A valine near the end of the last helix lies at the heart of this site, between a tyrosine on a neighboring helical stretch and a patch of leucine and isoleucines. The target is an IrrE N-terminal-like domain-containing protein from Fructilactobacillus florum, possibly just one domain of it, and the binder is a nanobody. All structures and binding changes described here were computed, and none was measured at the bench.

Target: MNCKNQQQLPFIIAHEISHILNCDQSDAKLCFSTLLNTKYEFKANCGAIELLVPYYLNSLDNYEQANLDDFMKMFAIPVDMQDICKCKIINYVQK

Starting nanobody: QVQLVESGGGLVQPGGSLRLSCAASGSTSDINPMGWYRQAPGKQRELVAHIFRNGHANYADSVKGRFTISRDNAKNTVYLQMNSLKPEDTAVYYCNEREFNPFIPYSEQPGLRSSWGQGTQVTVSS

Predicted starting complex, target first:
Amino acid sequence: MNCKNQQQLPFIIAHEISHILNCDQSDAKLCFSTLLNTKYEFKANCGAIELLVPYYLNSLDNYEQANLDDFMKMFAIPVDMQDICKCKIINYVQK
Amino acid sequence: QVQLVESGGGLVQPGGSLRLSCAASGSTSDINPMGWYRQAPGKQRELVAHIFRNGHANYADSVKGRFTISRDNAKNTVYLQMNSLKPEDTAVYYCNEREFNPFIPYSEQPGLRSSWGQGTQVTVSS
Repeated sequence: MNCKNQQQLPFIIAHEISHILNCDQSDAKLCFSTLLNTKYEFKANCGAIELLVPYYLNSLDNYEQANLDDFMKMFAIPVDMQDICKCKIINYVQK
Repeated sequence: QVQLVESGGGLVQPGGSLRLSCAASGSTSDINPMGWYRQAPGKQRELVAHIFRNGHANYADSVKGRFTISRDNAKNTVYLQMNSLKPEDTAVYYCNEREFNPFIPYSEQPGLRSSWGQGTQVTVSS
């Protein structure tokens, strides 16, 4: 396993946990259909980021030190998730 | 434009308590933390505590366990409960709304803005 895969492990685990939390019994069969699979993967990515944001922020001495690029690099979050990460950080600090 | 109005300062004996209030009006931002800085004579202004809208608070080490910051989001008001006051806590206390912008590069952060109140004097003396 390369270093990038190890860095990304918390995101991968959070992604899989989000699948479990989001998929009920009636949807389990449909999670592998082409039309619904993309929806559940996107939802799982959103859930994973939602789980990781408070972990990242609480690792800082002060929330003012938070930076979007640092968060994404710490967990090797794919760059196409940048807008989701931004929204989840904003939502978390203003809730 | 944000206006910040402090109240609650005064003279108190060591071991005493004070509660500071800061009411914000105007164009506040929900992402920006609000809080308190203090400046003693001859010293640099330092962070005391600040609090995000979600209730997460950060404290200077020198005040942890003695001071508590809280906020009432509906009134846009921040409070600082100061207990077990020491002569070292003597300072002008300034309410602050500080820009929080995690989306710009670190090299651009020095331009971030703060809005400040006029300050309220806290004096801890026998």

Numbering runs sequentially along each chain, without an antibody scheme. Initially, the nanobody's CDR1 and CDR2 gathered around that valine, V93, and the adjacent Q94, with CDR2 also covering the target's N62 to E64. CDR3 reached across to L68, K86 and I90.

## Variant 1: positions 52 and 53

Swapping F to Y at position 52 and R to Y at position 53, both in CDR2, gave a large predicted loss. F52 had rested against the target's Y63 and V93, while R53 had hydrogen-bonded to the backbone of Q94. The variant could not be placed reliably, so its contacts were unknown.

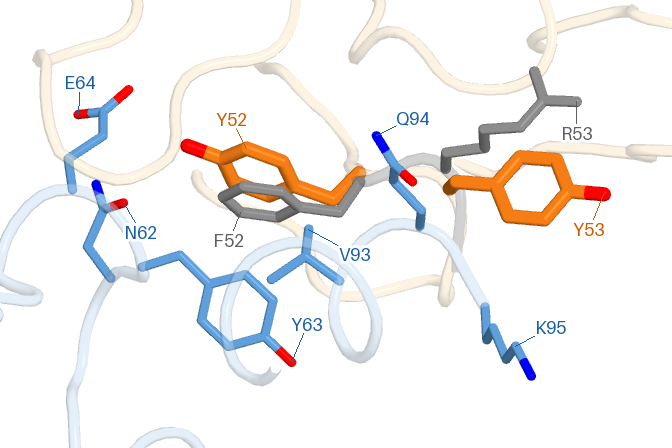
The tyrosine swaps at 52 and 53 near target Y63, V93 and Q94, with old side chains gray, new ones orange and target residues blue. These views use one predicted model apiece and draw its polar contacts as dashes; some don't hold up in repeat predictions, and the text doesn't count them.

## Variant 2: position 52

On its own, F to Y at position 52 was disfavored by the calculation. It added only a hydroxyl to the ring lying on the target's Y63 and V93, yet no dependable pose emerged to explain the loss.

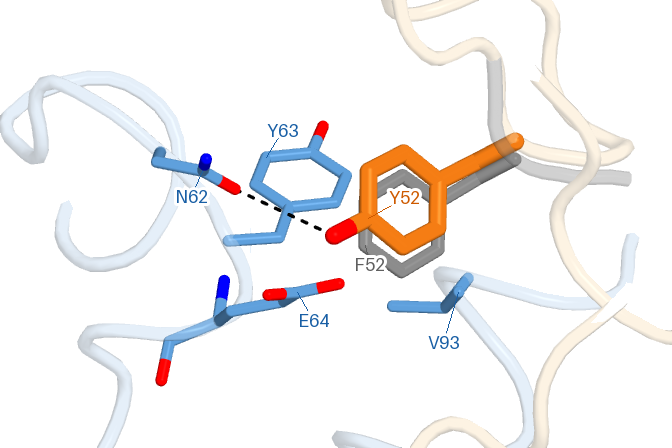
F to Y at 52, beside target Y63, E64 and V93.

## Variant 3: positions 52 and 100

With F to L at both position 52 and CDR3 position 100, the nanobody was expected to be a much weaker binder. Both rings had touched the target's V93, and F100 also lay against E64 and A66. Leucine is hydrophobic but smaller and not flat, so it may have covered this surface poorly, though the binding arrangement was uncertain.

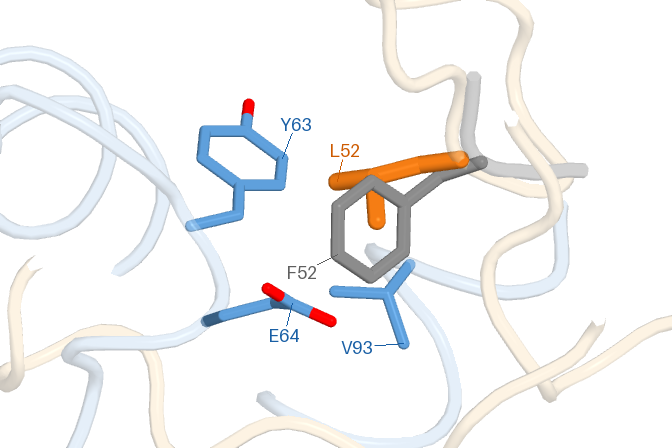
F to L at 52, overlaid on the earlier pose near target Y63, E64 and V93.

## Variant 4: positions 54 and 100

N to V at position 54, together with F to L at position 100, was predicted to be strongly deleterious. The nanobody's N54 had hydrogen-bonded to the backbone of the target's Y92, which a valine side chain cannot do. The model found no convincing pose, and either swap could have been responsible.

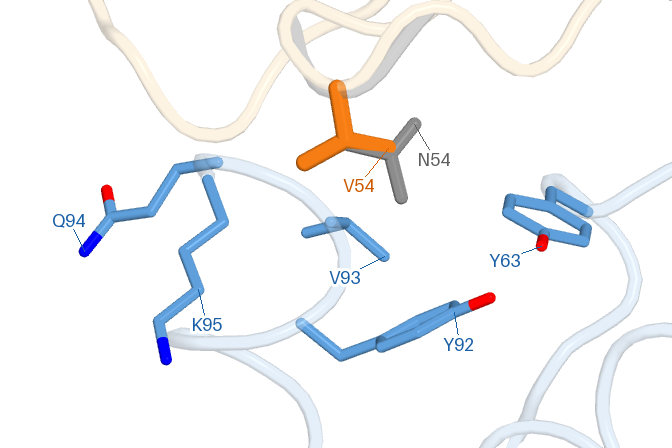
N to V at 54, overlaid on the earlier pose near target Y92, V93 and K95.

## Variant 5: positions 52 and 53

F to W at position 52 with R to W at position 53 was far inferior by the score. Adjacent indoles may have been too bulky for the space around the target's Y63, V93 and Q94, but there was no trustworthy complex in which to check. The starting design remained the running best.

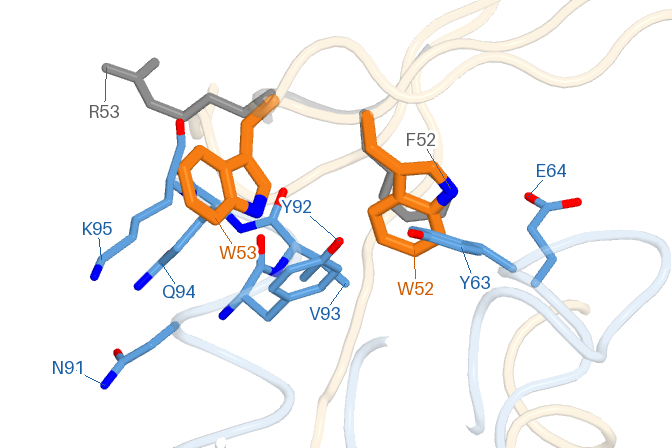
Tryptophans at 52 and 53, overlaid on the earlier pose near target Y63, V93 and Q94.

## Variant 6: position 102

P to F at position 102, in CDR3, brought a predicted gain. The proline had touched the target's A66 and made a main-chain hydrogen bond with L68. Phenylalanine kept both and also packed against L68, K86, I89 and I90. Its ring probably covered a hydrophobic patch that proline was too short to reach, with lysine's aliphatic stem forming part of that surface. This variant became the running best.

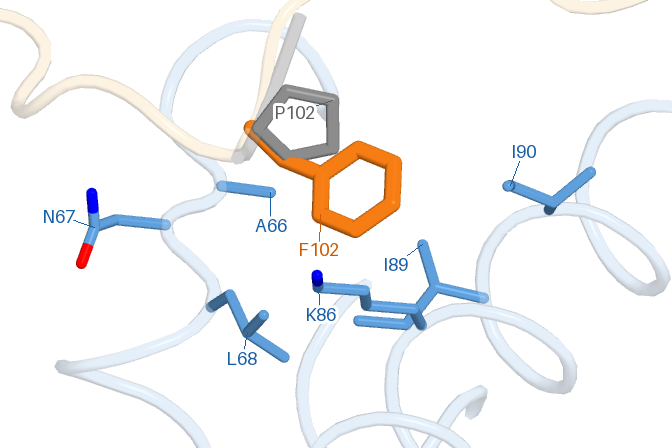
P to F at 102, among target A66, L68, K86, I89 and I90.

## Variant 7: positions 31 and 102

Combining I to D at position 31, in CDR1, with F to P at position 102 produced a large predicted loss. In the running best, I31 lay against the target's I90, V93 and Q94. The variant put a charge at that largely nonpolar contact and withdrew the ring from the adjoining patch. Both plausibly hurt, although the pose was unresolved.

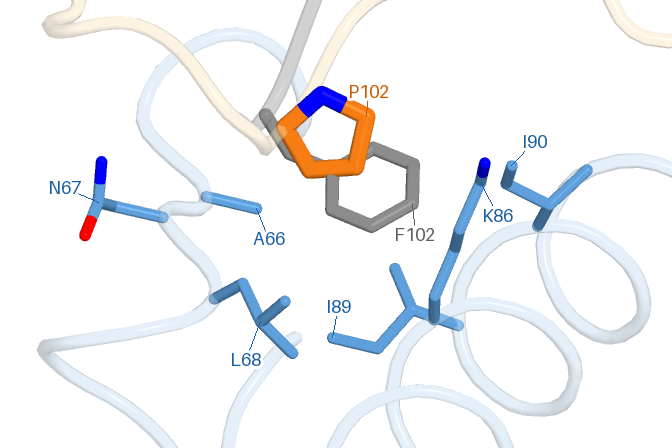
F to P at 102, near target L68, K86, I89 and I90.

## Variant 8: position 53

R to Y at position 53 was expected to give a weaker binder. Tyrosine still leaned on the target's Q94 but lacked arginine's hydrogen bond to its backbone, suggesting that packing alone was not enough here. Elsewhere, the nanobody's P33 picked up E64, while I31 lost Q94 and Y106 lost E64 and Q65.

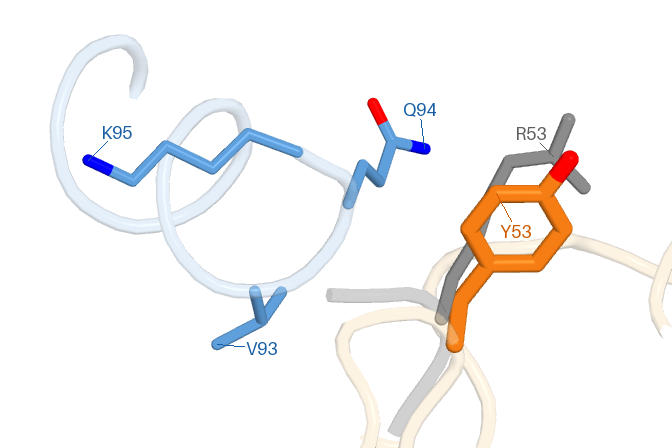
R to Y at 53, next to target V93, Q94 and K95.

## Variant 9: positions 31 and 53

The calculation strongly disfavored I to M at position 31 paired with R to Y at position 53. The drop exceeded that for Y53 alone, hinting that flexible methionine was a poor substitute for branched isoleucine against the target's I90 and V93. No reliable structure was available to confirm this.

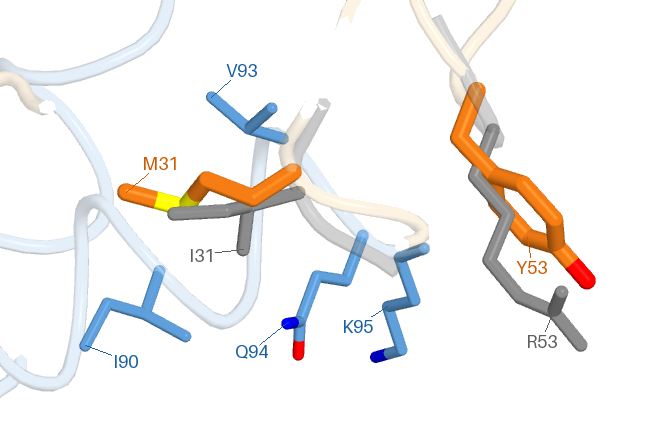
I to M at 31 and R to Y at 53, near target I90, V93 and Q94.

## Variant 10: positions 52 and 109

F to Y at position 52 with Q to R at position 109, in CDR3, was predicted to be beneficial. Y52 packed on the target's Y63 and V93, as phenylalanine had. Q109 had made no persistent contact, whereas R109 hydrogen-bonded to the backbone of E64 and A66, a natural role for a long side chain rich in donors. The nanobody's N54 and F100 also gained contact with Y63, and Y106 bonded to the backbone of Q65, although R98 lost its salt bridge to E64.

Arginine was the likelier contributor, since Y52 alone had been disfavored in the starting design. That was a different background, however, and R109 was never added alone. Both swaps joined F102 in the new running best.

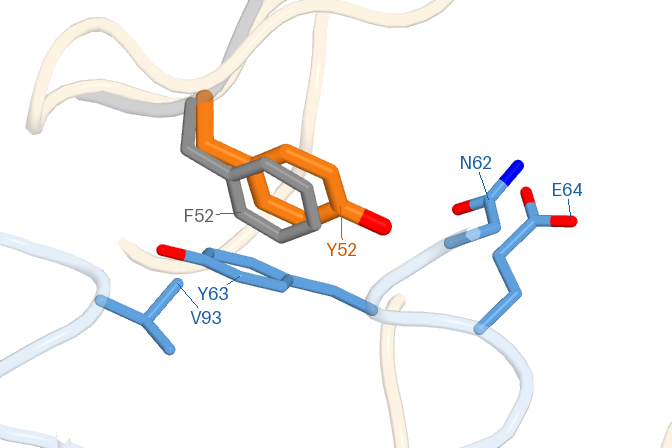
F to Y at 52, near target N62, Y63, E64 and V93.

## Variant 11: positions 100 and 109

A large predicted loss followed F to A at position 100 and R to N at position 109. Neither shorter side chain kept a stable hold on the target, so the packing on Y63, E64 and V93 disappeared along with the backbone bonds to E64 and A66. The nanobody's F102 also traded L68 and K86 for Y63 and V93, perhaps drifting into the vacated space.

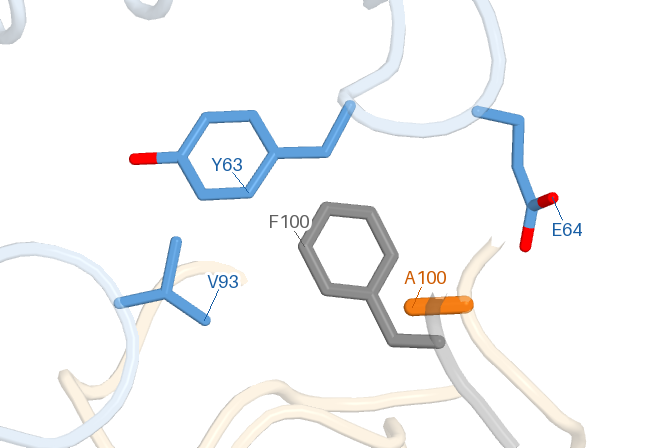
F to A at 100, near target Y63, E64 and V93.

## Variant 12: position 54

N to G at position 54 was inferior by the score. Glycine preserved the main-chain bond with the target's V93 but gave up the packing there and the hydrogen bonds to Y63 and the Y92 backbone. The neighboring R53 also lost its bond to Q94. Asparagine's amide therefore seemed to secure this part of CDR2 to the end of the helix.

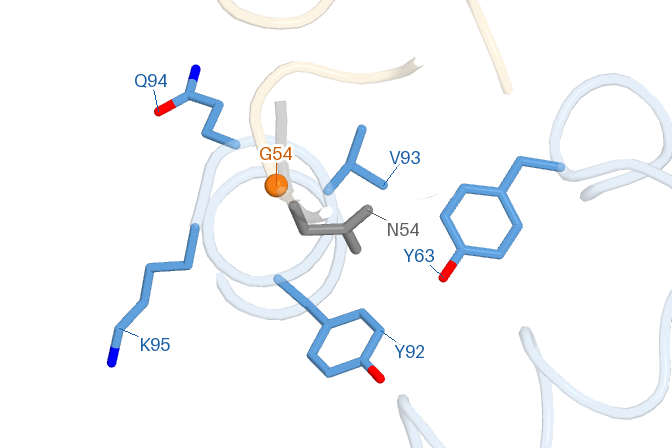
N to G at 54, beside target Y63, Y92 and V93.

## Variant 13: positions 102 and 109

F to L at position 102 plus R to Y at position 109 was expected to bind much more weakly. L102 retained the target's A66 and I89 and the main-chain bond with L68, and added a hydrogen bond with N67, but no longer packed on L68, K86 or I90. Y109 simply rested against E64 without arginine's backbone bonds. The return of the salt bridge between the nanobody's R98 and E64 evidently did not compensate.

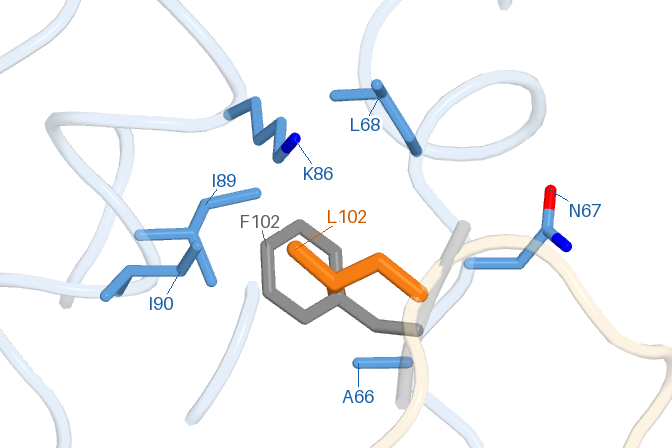
F to L at 102, among target A66, L68, K86, I89 and I90.

## Variant 14: positions 53 and 102

R to G at position 53 and F to Y at position 102 were together predicted to be highly deleterious. G53 made a main-chain bond with the target's V93 but let go of Q94. Y102 kept its backbone bond with L68, yet packed only on I89 and V93. Its hydroxyl may have been unwelcome in the hydrophobic patch, though the missing arginine could also explain the loss.

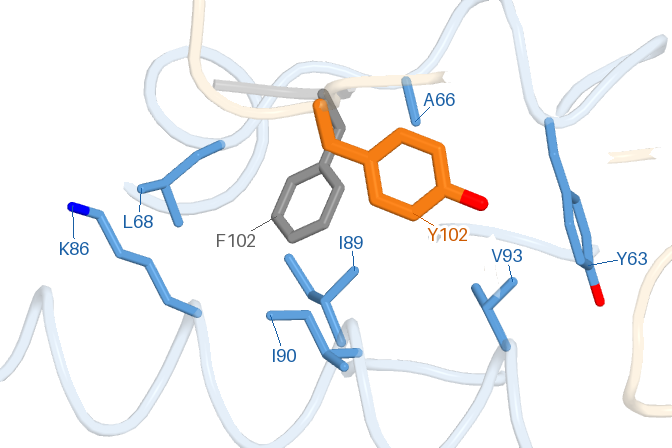
F to Y at 102, near target L68, I89, I90 and V93.

## Variant 15: positions 56 and 102

H to N at position 56, in CDR2, with F to I at position 102 gave a predicted loss. Like histidine, N56 lay against the target's Y63. I102 preserved most of the ring's contacts but fell short of I90, while the nanobody's I31 lost V93 and Y106 lost its Q65 backbone bond and N67 packing. Less complete coverage of the patch was one possible cause, but the swaps were not separated.

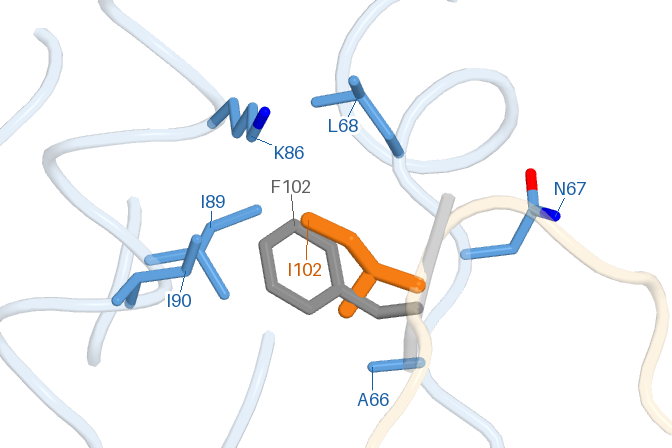
F to I at 102, among target A66, L68, K86, I89 and I90.

## Variant 16: positions 30 and 102

D to N at position 30, in CDR1, and F to H at position 102 left the design far inferior by the score. D30 had touched the target's Q94. Histidine offered a smaller, polar ring to the patch around L68, I89 and I90, probably a poor match, but the pose was too uncertain to assign blame.

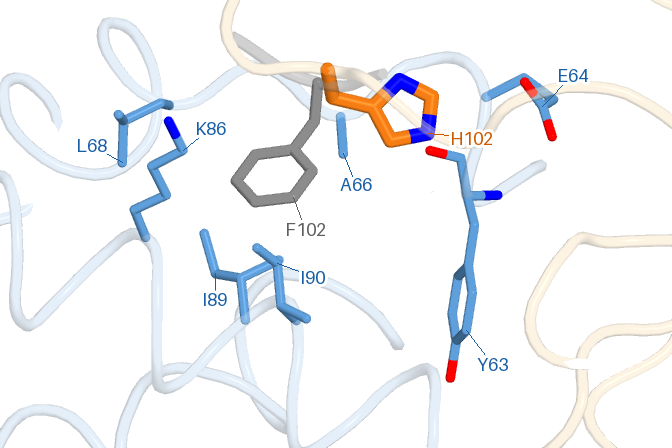
F to H at 102, near target A66, L68, K86, I89 and I90.

## What the target wants

The overall best was variant 10, carrying F to Y at position 52, P to F at position 102 and Q to R at position 109. Its interface was modelled with confidence, and it was expected to be a much stronger binder than the starting design.

Final nanobody: QVQLVESGGGLVQPGGSLRLSCAASGSTSDINPMGWYRQAPGKQRELVAHIYRNGHANYADSVKGRFTISRDNAKNTVYLQMNSLKPEDTAVYYCNEREFNFFIPYSERPGLRSSWGQGTQVTVSS

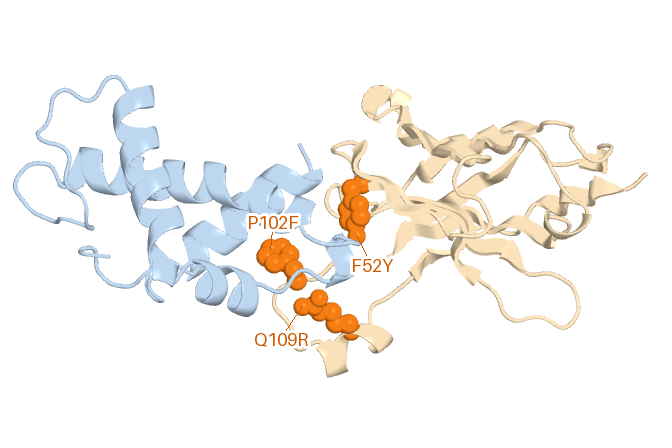
The final complex, with the target pale blue, the binder pale orange and the side chains that differ from the start as orange spheres.

The predictions favored a large, nonpolar ring at binder position 102, spanning the target's A66, L68, K86, I89 and I90. Phenylalanine there was the only gain traced to a single swap. Smaller or more polar replacements all fared worse, though always alongside another change. Around the target's V93, the preferred designs kept isoleucine at 31, phenylalanine at 100 and phenylalanine or tyrosine at 52, with no evidence that the hydroxyl itself helped.

Around this hydrophobic center, the calculations favored side chains that hydrogen-bond to the target's backbone: N54 to Y92, R53 to Q94 and, less directly tested, R109 to E64 and A66. A salt bridge from R98 to E64 appeared dispensable. On these predictions, a designer should avoid trading those donors for rings or shorter residues, shrinking the aromatics at 100 and 102, putting a charge at 31, or crowding 52 and 53 with tryptophans.